# Mutating a nanobody against a PIN family toxin

The target is a putative toxin-antitoxin system toxin component of the PIN family, from the Terrabacteria group.

Target sequence: MRVVVDTNVWISGLIVRESPPGLIVSAVRQRRIEVVGSWQLATELAAVLPRPKLRCYEISAEDIRELLVLVGCDLPDVDVDVELHDPRDAPVVAAAIAGRAEAIVTGDRDLLEDEELRAWLTARGMEVISPAELLKQLSV

Starting nanobody, numbered sequentially along the chain: QVQLVESGGGLVQPGRSLRLSCAASGYTYDILLMAWYRQAPGKQRELVASILIVGETKYADSVKGRFTISRDNGKNTVYLQMNSLKPEDTAVYYCNVGDGDYWGQGTQVTVSS

Co-folded model of the target and the binder:
């Protein structure tokens, strides 16, 4: 299964390893999930991870490097033709289109409950699912 | 306090080369992303090249094949090797850290016959 993983899912997974995001990180390391990345998503991670509010979690340099290699790829720029409630979600949607992802994995309720965006993505063969829902799909 | 010091700008003839440097100091964490932007008169600031701590790079289409970004993680310094310079490359070049969080003062590059 090819997925784009939201930045906050990555961060939560590196902090709380026993959580659904943490189990997604483990599944990616075991190559049970194929990750679609983009330069925009990698730069977002690179900007957020050093911020003071995250330093107390002491995320290892090895984990950060591994994640940046995994997500940092240069895909063609793609215009997002749907209006987004939060323009900051455009990089996740653009990466999903450019990388032909099957799902966007997020804990963001605004994305999970956006019926217009979900309908638009479903028409293109893409779904928006939570980390817990992705794990449920993998267990079968 | 993070401070960025750019150097290497100047006036050159078309077809010549320049090498820009930016040294970052005053940080207490690994700098994950370093970049060069440029701004020509009357234009918006644009990304020229960026580099992740792991070595992955991205270039603007207008500079691919002519410019090379590199970094020395031991010195926290980013470089921009600019070959085959054109008048269109004339701009103030800015060093950037943290996706816009920190900026240098800029260094002028002028390509003129």
């Amino acid at each position: 299964m090819r997925v784009v993983v939201d930045t906050n899912v990555w961060i939560s997974g590196l902090i709380v390893r026993e959580s659904p995001p943490g189990l997604i990180v483990s599944a990616v390391r075991q190559r049970r999930i194929e990750v679609v990345g983009s330069w925009q998503l990698a730069t977002e991670l690179a900007a957020v991870l050093p911020r003071p509010k995250l330093r107390c979690y002491e995320i290892s340099a090895e984990d950060i490097r591994e994640l940046l290699v995994l997500v940092g790829c240069d895909l063609p720029d793609v215009d997002v033709d749907v209006e987004l409630h939060d323009p900051r979600d455009a990089p996740v949607v653009a990466a999903a289109i450019a990388g032909r992802a099957e799902a966007i994995v997020t804990g963001d309720r605004d994305l999970l409950e956006d019926e217009e965006l979900r309908a638009w993505l479903t028409a293109r063969g893409m779904e928006v699912i939570s980390p817990a829902e992705l794990l449920k799909q993998l267990s079968v | 306090q993070v401070q960025l010091v750019e150097s290497g700008g100047g006036l050159v003839q078309p077809g010549r080369s320049l090498r820009l440097s930016c040294a970052a100091s005053g940080y207490t964490y690994d700098i994950l992303l370093m970049a060069w932007y440029r701004q020509a008169p009357g234009k918006q600031r644009e990304l020229v090249a960026s580099i992740l701590i792991v070595g992955e790079t991205k270039y603007a289409d207008s500079v691919k094949g002519r410019f090379t970004i590199s970094r020395d993680n031991g010195k926290n310094t980013v470089y921009l090797q600019m070959n085959s310079l054109k008048p269109e490359d004339t701009a103030v070049y800015y060093c950037n850290v943290g996706d816009g969080d920190y900026w240098g003062q800029g260094t002028q590059v002028t390509v003129s016959s």

All structures and outcomes described here are computed predictions, not laboratory measurements.

## 1. S50D

Will the target be bound less tightly after S50D? Yes, the prediction is for looser binding. The mutation puts a negative charge in place of a small hydroxyl in the binder's CDR2. Neither version can be placed reliably on the target, so contacts cannot explain the loss. The starting sequence remains the working design.

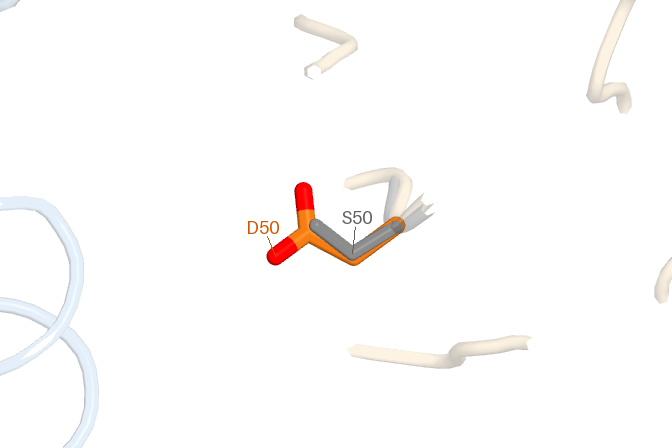
S50D with the old binder laid onto the new pose, the old side chain gray and the new one orange; target residues, blue in close-ups, are too distant to appear. Dashes in these pictures mark polar contacts in a single prediction; only those that persist from model to model count as bonds in the text.

## 2. K58V

Could K58V weaken the interaction with the target? Yes, it is predicted to. A long, positive side chain in CDR2 becomes short and nonpolar, but the binding geometry is uncertain both before and after, leaving the cause unknown. The binder keeps Lys58.

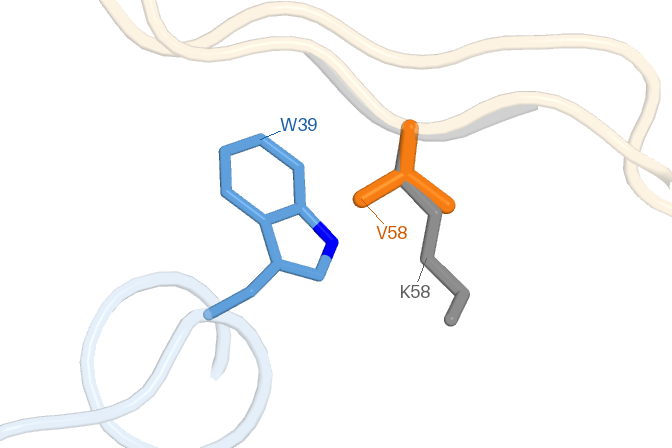
K58V near target Trp39, with the old binder laid onto the new pose.

## 3. E56N

Is the E56N mutant likely to gain or lose affinity? It is predicted to gain a great deal. The complex now takes a defined shape, with Asn56 of CDR2 resting against target Trp39 and hydrogen bonding to the backbone of target Gly72. A neutral amide can donate a hydrogen bond and is easier to bury than a charged carboxylate, which may explain the gain. This mutant becomes the working design.

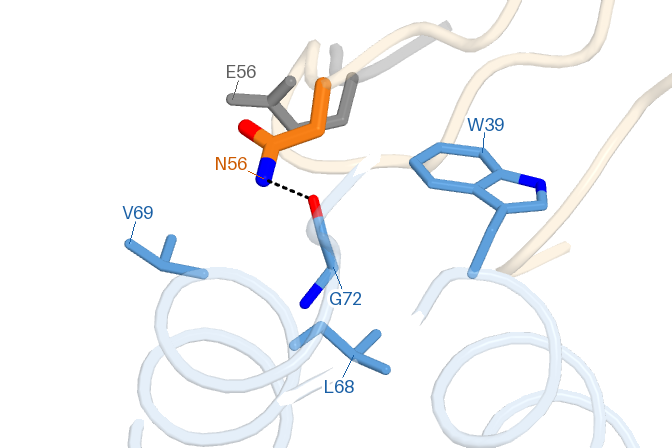
E56N with target Trp39, Leu68, Val69 and Gly72.

## 4. L32F

Should the L32F mutant bind worse than the working design? Yes, it is expected to bind worse. Leu32 in CDR1 sits in a nonpolar patch formed by target Ala46, Pro50, Ile64 and Leu68. Phenylalanine keeps these neighbours and also reaches target Ala61, but its larger, flat ring probably fits less comfortably. Touching more residues need not mean fitting better, and leucine stays.

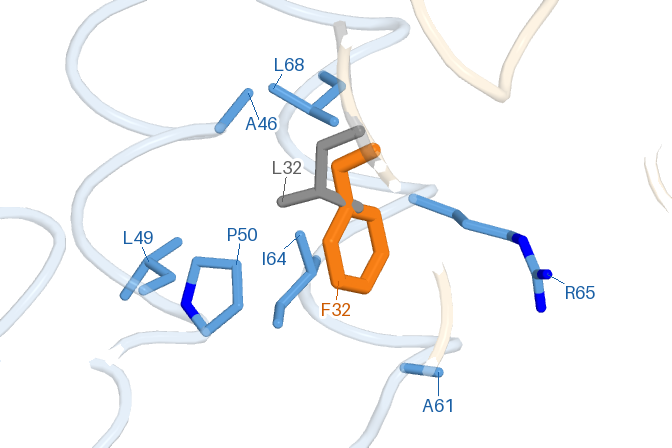
L32F among target Ala46, Pro50, Ala61, Ile64 and Leu68.

## 5. Y29G

Is the interaction likely to be reinforced by Y29G? Yes, the modelled interaction is stronger. Tyr29 in CDR1 leans on target Pro50, whereas glycine makes no lasting contact, so the contacts alone do not explain the gain. Perhaps losing the ring, or gaining backbone freedom, lets the loop settle better. Y29G joins E56N in the working design.

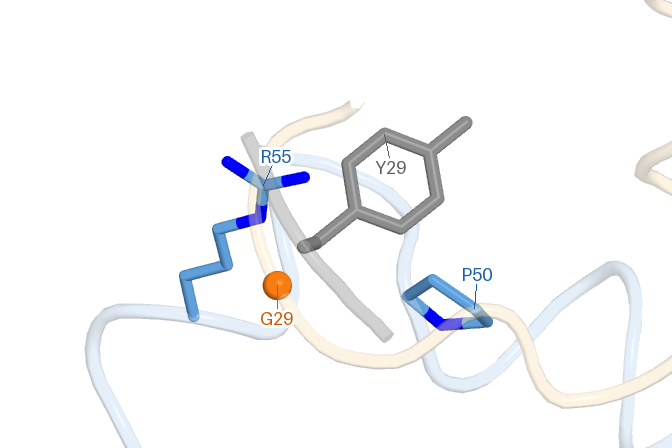
Y29G with target Pro50 and Arg55.

## 6. Y59L

Will the target be held less tightly after Y59L? No, about equally tightly in the prediction. Tyr59 in CDR2 only grazes target Asp74, and leucine has no consistent partner on the target, so there seems little to lose or gain. The mutation is not carried forward.

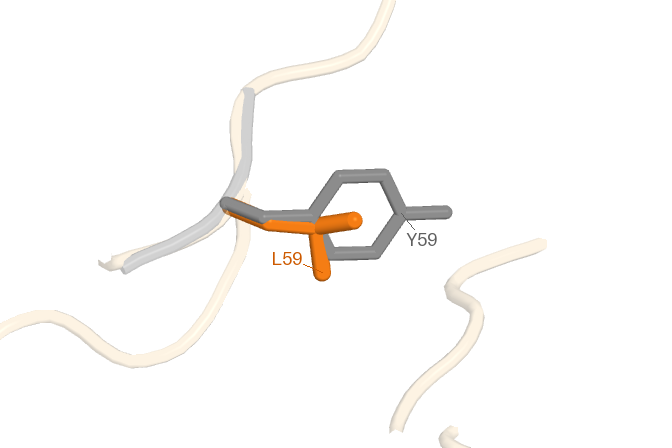
Y59L, with no target residue near enough to be drawn.

## 7. K58Y

Could K58Y weaken the interaction? Yes, weaker binding is predicted. The binder's Lys58 lies against target Trp39 and forms a salt bridge with target Asp74. Tyrosine touches both but lacks the positive charge, a likely reason for the loss. Elsewhere, binder Lys64 takes up a salt bridge with that aspartate and binder Asp99 meets target Thr43, apparently without making up the difference. Lys58 stays.

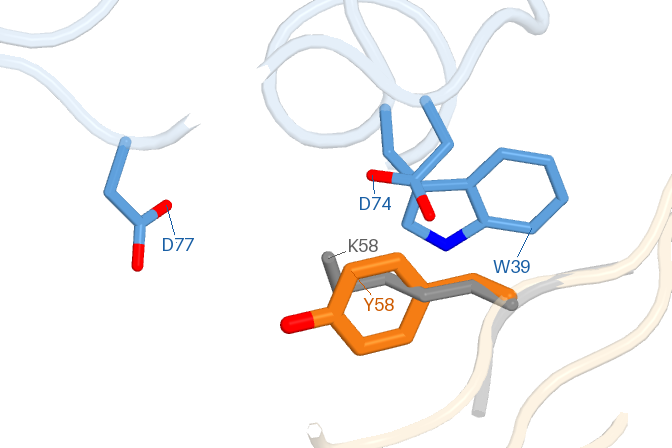
K58Y with target Trp39, Asp74 and Asp77.

## 8. L33Q

Would the L33Q mutant gain or lose affinity? It is expected to gain. Leu33 in CDR1 touches target Thr43, and glutamine preserves that contact while adding a hydrogen bond to it. Binder Asp99 also comes to rest on the same threonine. An amide can pair with polar groups that leucine can only cover, which plausibly accounts for the improvement. The working design takes on L33Q.

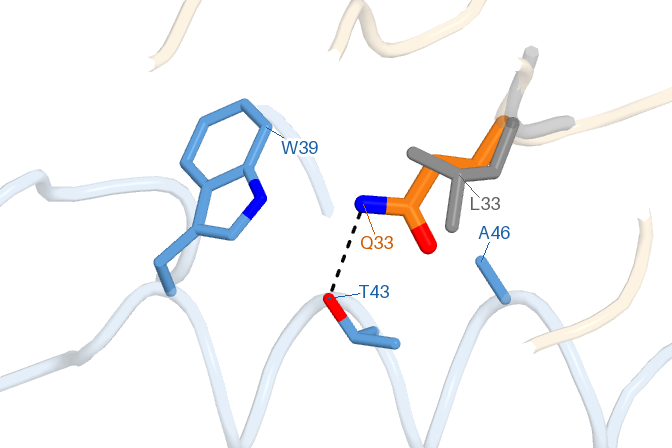
L33Q with target Trp39, Thr43 and Ala46.

## 9. V54M

Should we expect the V54M mutant to bind worse than the working design? Yes, its predicted binding is far worse. Val54 in CDR2 nestles against target Arg65, Leu68 and Val69, and methionine loses the arginine. Binder Gln33 also loses its hydrogen bond to target Thr43, and binder Lys58 its close packing with target Asp74, although binder Asp101 gains a salt bridge to target Arg51. Such scattered changes suggest that the longer side chain shifts the whole binder. Valine is retained.

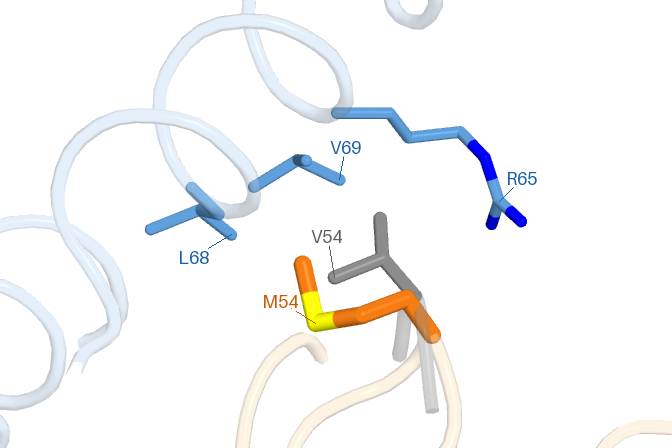
V54M with target Arg65, Leu68 and Val69.

## 10. L32A

Is L32A likely to reinforce the interaction? No, it is predicted to undermine it severely. Alanine is probably too short to fill the space that binder Leu32 occupies among target Ala46, Pro50, Ile64 and Leu68. The mutant no longer has a dependable position on the target and is set aside.

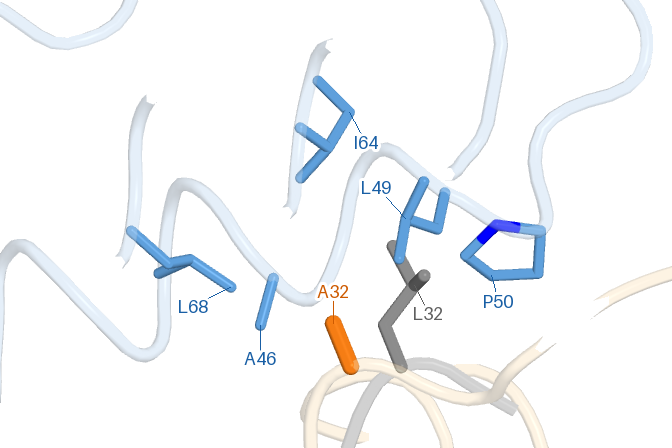
L32A with target Ala46, Leu49, Pro50, Ile64 and Leu68.

## 11. D99Y

Will the target be bound less tightly after D99Y? Yes, computed binding is weaker. Asp99 in CDR3 rests on target Thr43, while tyrosine reaches both that residue and target Ala47. The contacts give no clear reason for the decline, though a bulky ring may suit this spot poorly. The working design keeps aspartate.

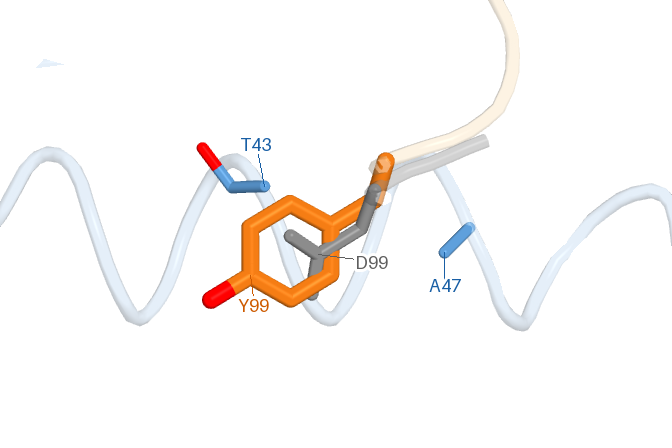
D99Y with target Thr43 and Ala47.

## 12. T28V

Could T28V weaken the interaction? That is unlikely, as predicted binding stays similar. Threonine and valine have nearly the same shape, and at this CDR1 position both lie against target Arg55, suggesting that the hydroxyl adds little. The binder keeps Thr28.

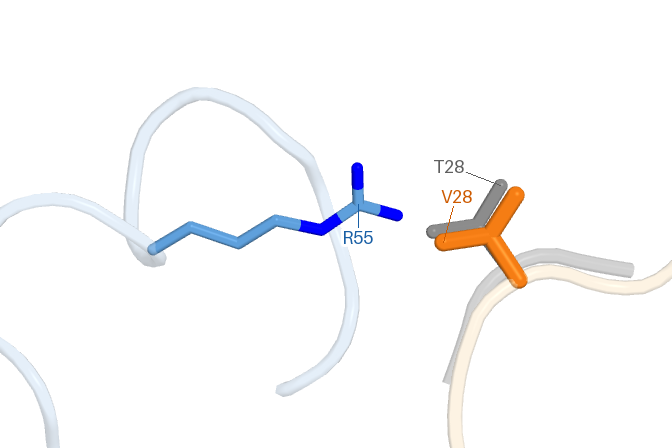
T28V beside target Arg55.

## 13. L32I

Is the L32I mutant likely to gain or lose affinity? It is predicted to lose heavily. Isoleucine still meets target Ala46, Pro50 and Leu68, but misses target Ile64. It is as large as leucine and similarly nonpolar, yet branches closer to the backbone, so this patch appears to select for shape and reach. Leucine remains.

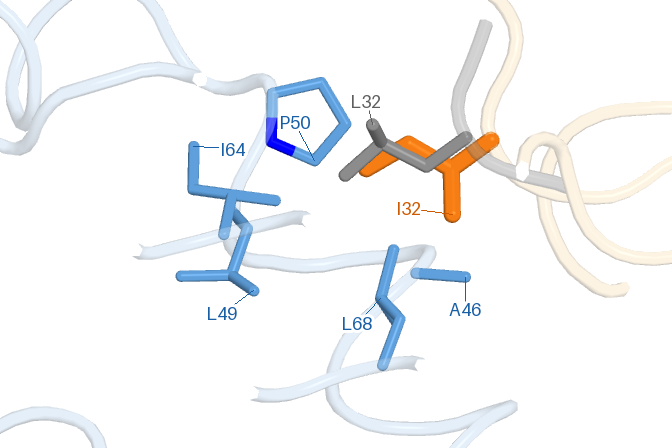
L32I with target Ala46, Leu49, Pro50, Ile64 and Leu68.

## 14. I51K

Should the I51K mutant bind worse than the working design? Yes, far worse according to the prediction. Either side chain at this CDR2 position merely brushes target Trp39, but other contacts suffer. Binder Thr28 leaves target Arg55, binder Gln33 loses its hydrogen bond to target Thr43, and binder Lys58 no longer sits snugly against target Asp74. A new salt bridge from binder Asp101 to target Arg51 does not rescue the mutant. Isoleucine may support the nanobody's own structure in a way a charged residue cannot, and it stays.

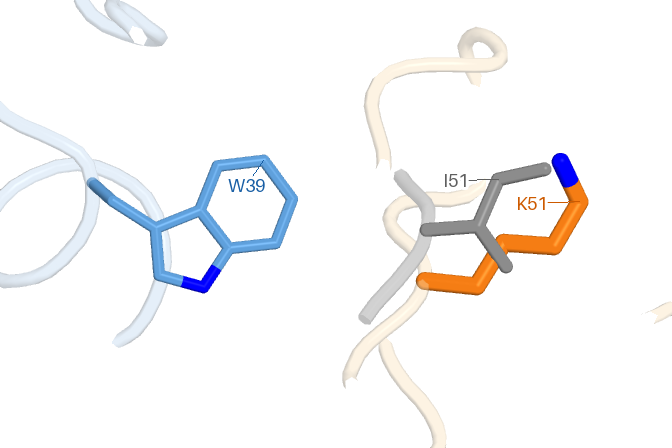
I51K near target Trp39.

## 15. L32T

Is the interaction likely to be strengthened by L32T? No, the modelled interaction is much weaker. Where leucine contacts target Ala46, Pro50, Ile64 and Leu68, threonine leaves the binder's placement uncertain. It is short, polar and branched near the backbone, so it probably combines the drawbacks of alanine and isoleucine. The working design is unchanged.

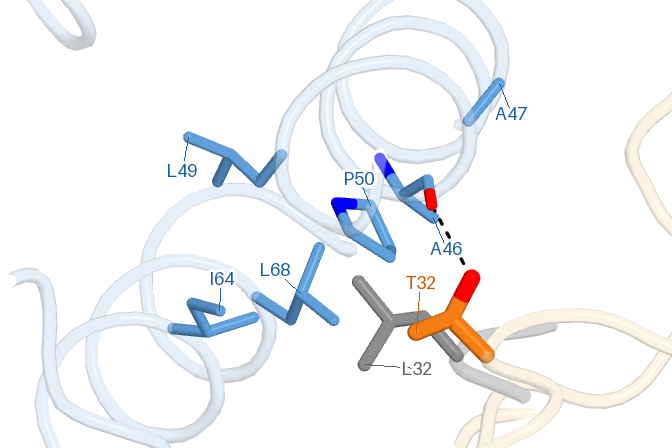
L32T with target Ala46, Ala47, Leu49, Pro50, Ile64 and Leu68.

## 16. V54T

Could V54T weaken the interaction? Yes, it is expected to. Threonine keeps valine's contacts with target Arg65, Leu68 and Val69, but binder Gln33 loses both its hydrogen bond and its packing with target Thr43. A hydroxyl is probably unwelcome against this largely nonpolar surface. Together with V54M, this suggests that both size and polarity matter, and valine is kept.

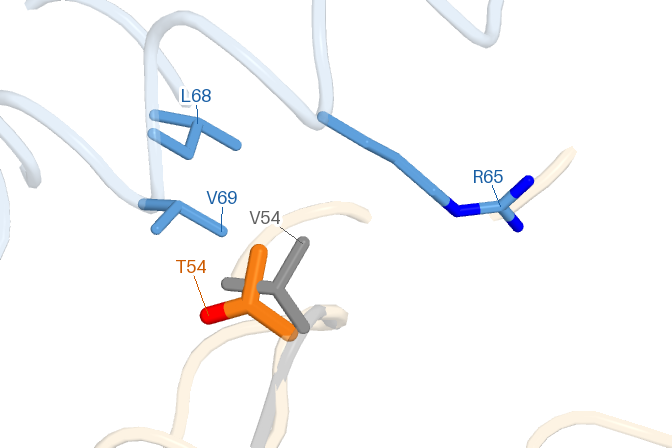
V54T with target Arg65, Leu68 and Val69.

## 17. N56Y

Would the N56Y mutant gain or lose affinity? A large loss is predicted. Tyrosine still touches target Trp39 and spreads over target Val69 and Gly72, but the backbone hydrogen bond moves from the glycine to the valine. Binder Gln33 loses its hydrogen bond to target Thr43, and binder Lys58 its packing against target Asp74. The big ring may push the binder out of register, and asparagine stays.

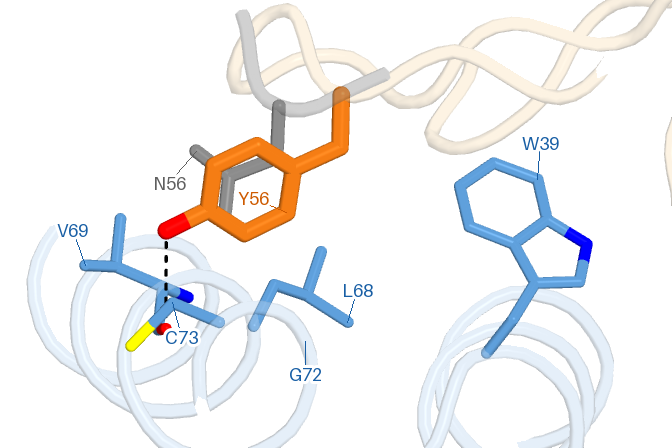
N56Y with target Trp39, Leu68, Val69, Gly72 and Cys73.

## The resulting design and what the target favors

The best design carries Y29G, L33Q and E56N. It has a confidently modelled interface and is predicted to bind far better than the starting nanobody.

Final sequence: QVQLVESGGGLVQPGRSLRLSCAASGYTGDILQMAWYRQAPGKQRELVASILIVGNTKYADSVKGRFTISRDNGKNTVYLQMNSLKPEDTAVYYCNVGDGDYWGQGTQVTVSS

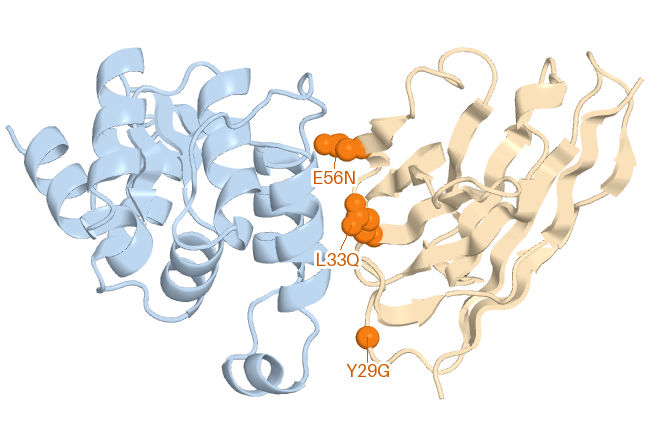
The final complex, with the target pale blue, the binder pale orange and the side chains that differ from the start as orange spheres.

In the binder's CDR1, the predictions favor leucine at position 32 for the patch of target Ala46, Pro50, Ile64 and Leu68. Phenylalanine does worse there, and alanine, isoleucine and threonine far worse. They also favor a hydrogen-bonding glutamine at 33 facing target Thr43, and glycine over tyrosine at 29. In CDR3, aspartate is preferred to tyrosine at 99.

In CDR2, they favor a compact, nonpolar valine at 54, a small neutral amide at 56 for the backbone of target Gly72, and a positive lysine at 58 for target Asp74. Binder Ser50, Leu52, Asn56 and Lys58 gather around target Trp39, with the serine hydrogen bonding to it, while binder Ile53 meets target Arg65. Alternatives at 52 and 53 are untested.

Binder positions 28 and 59 tolerate the mutations tried. The predictions argue against charge at 50 or 51, extra bulk at 54 or 56, and a hydroxyl at 32 or 54. On this target, they reward side chains of matching shape and polarity over those that simply reach more residues.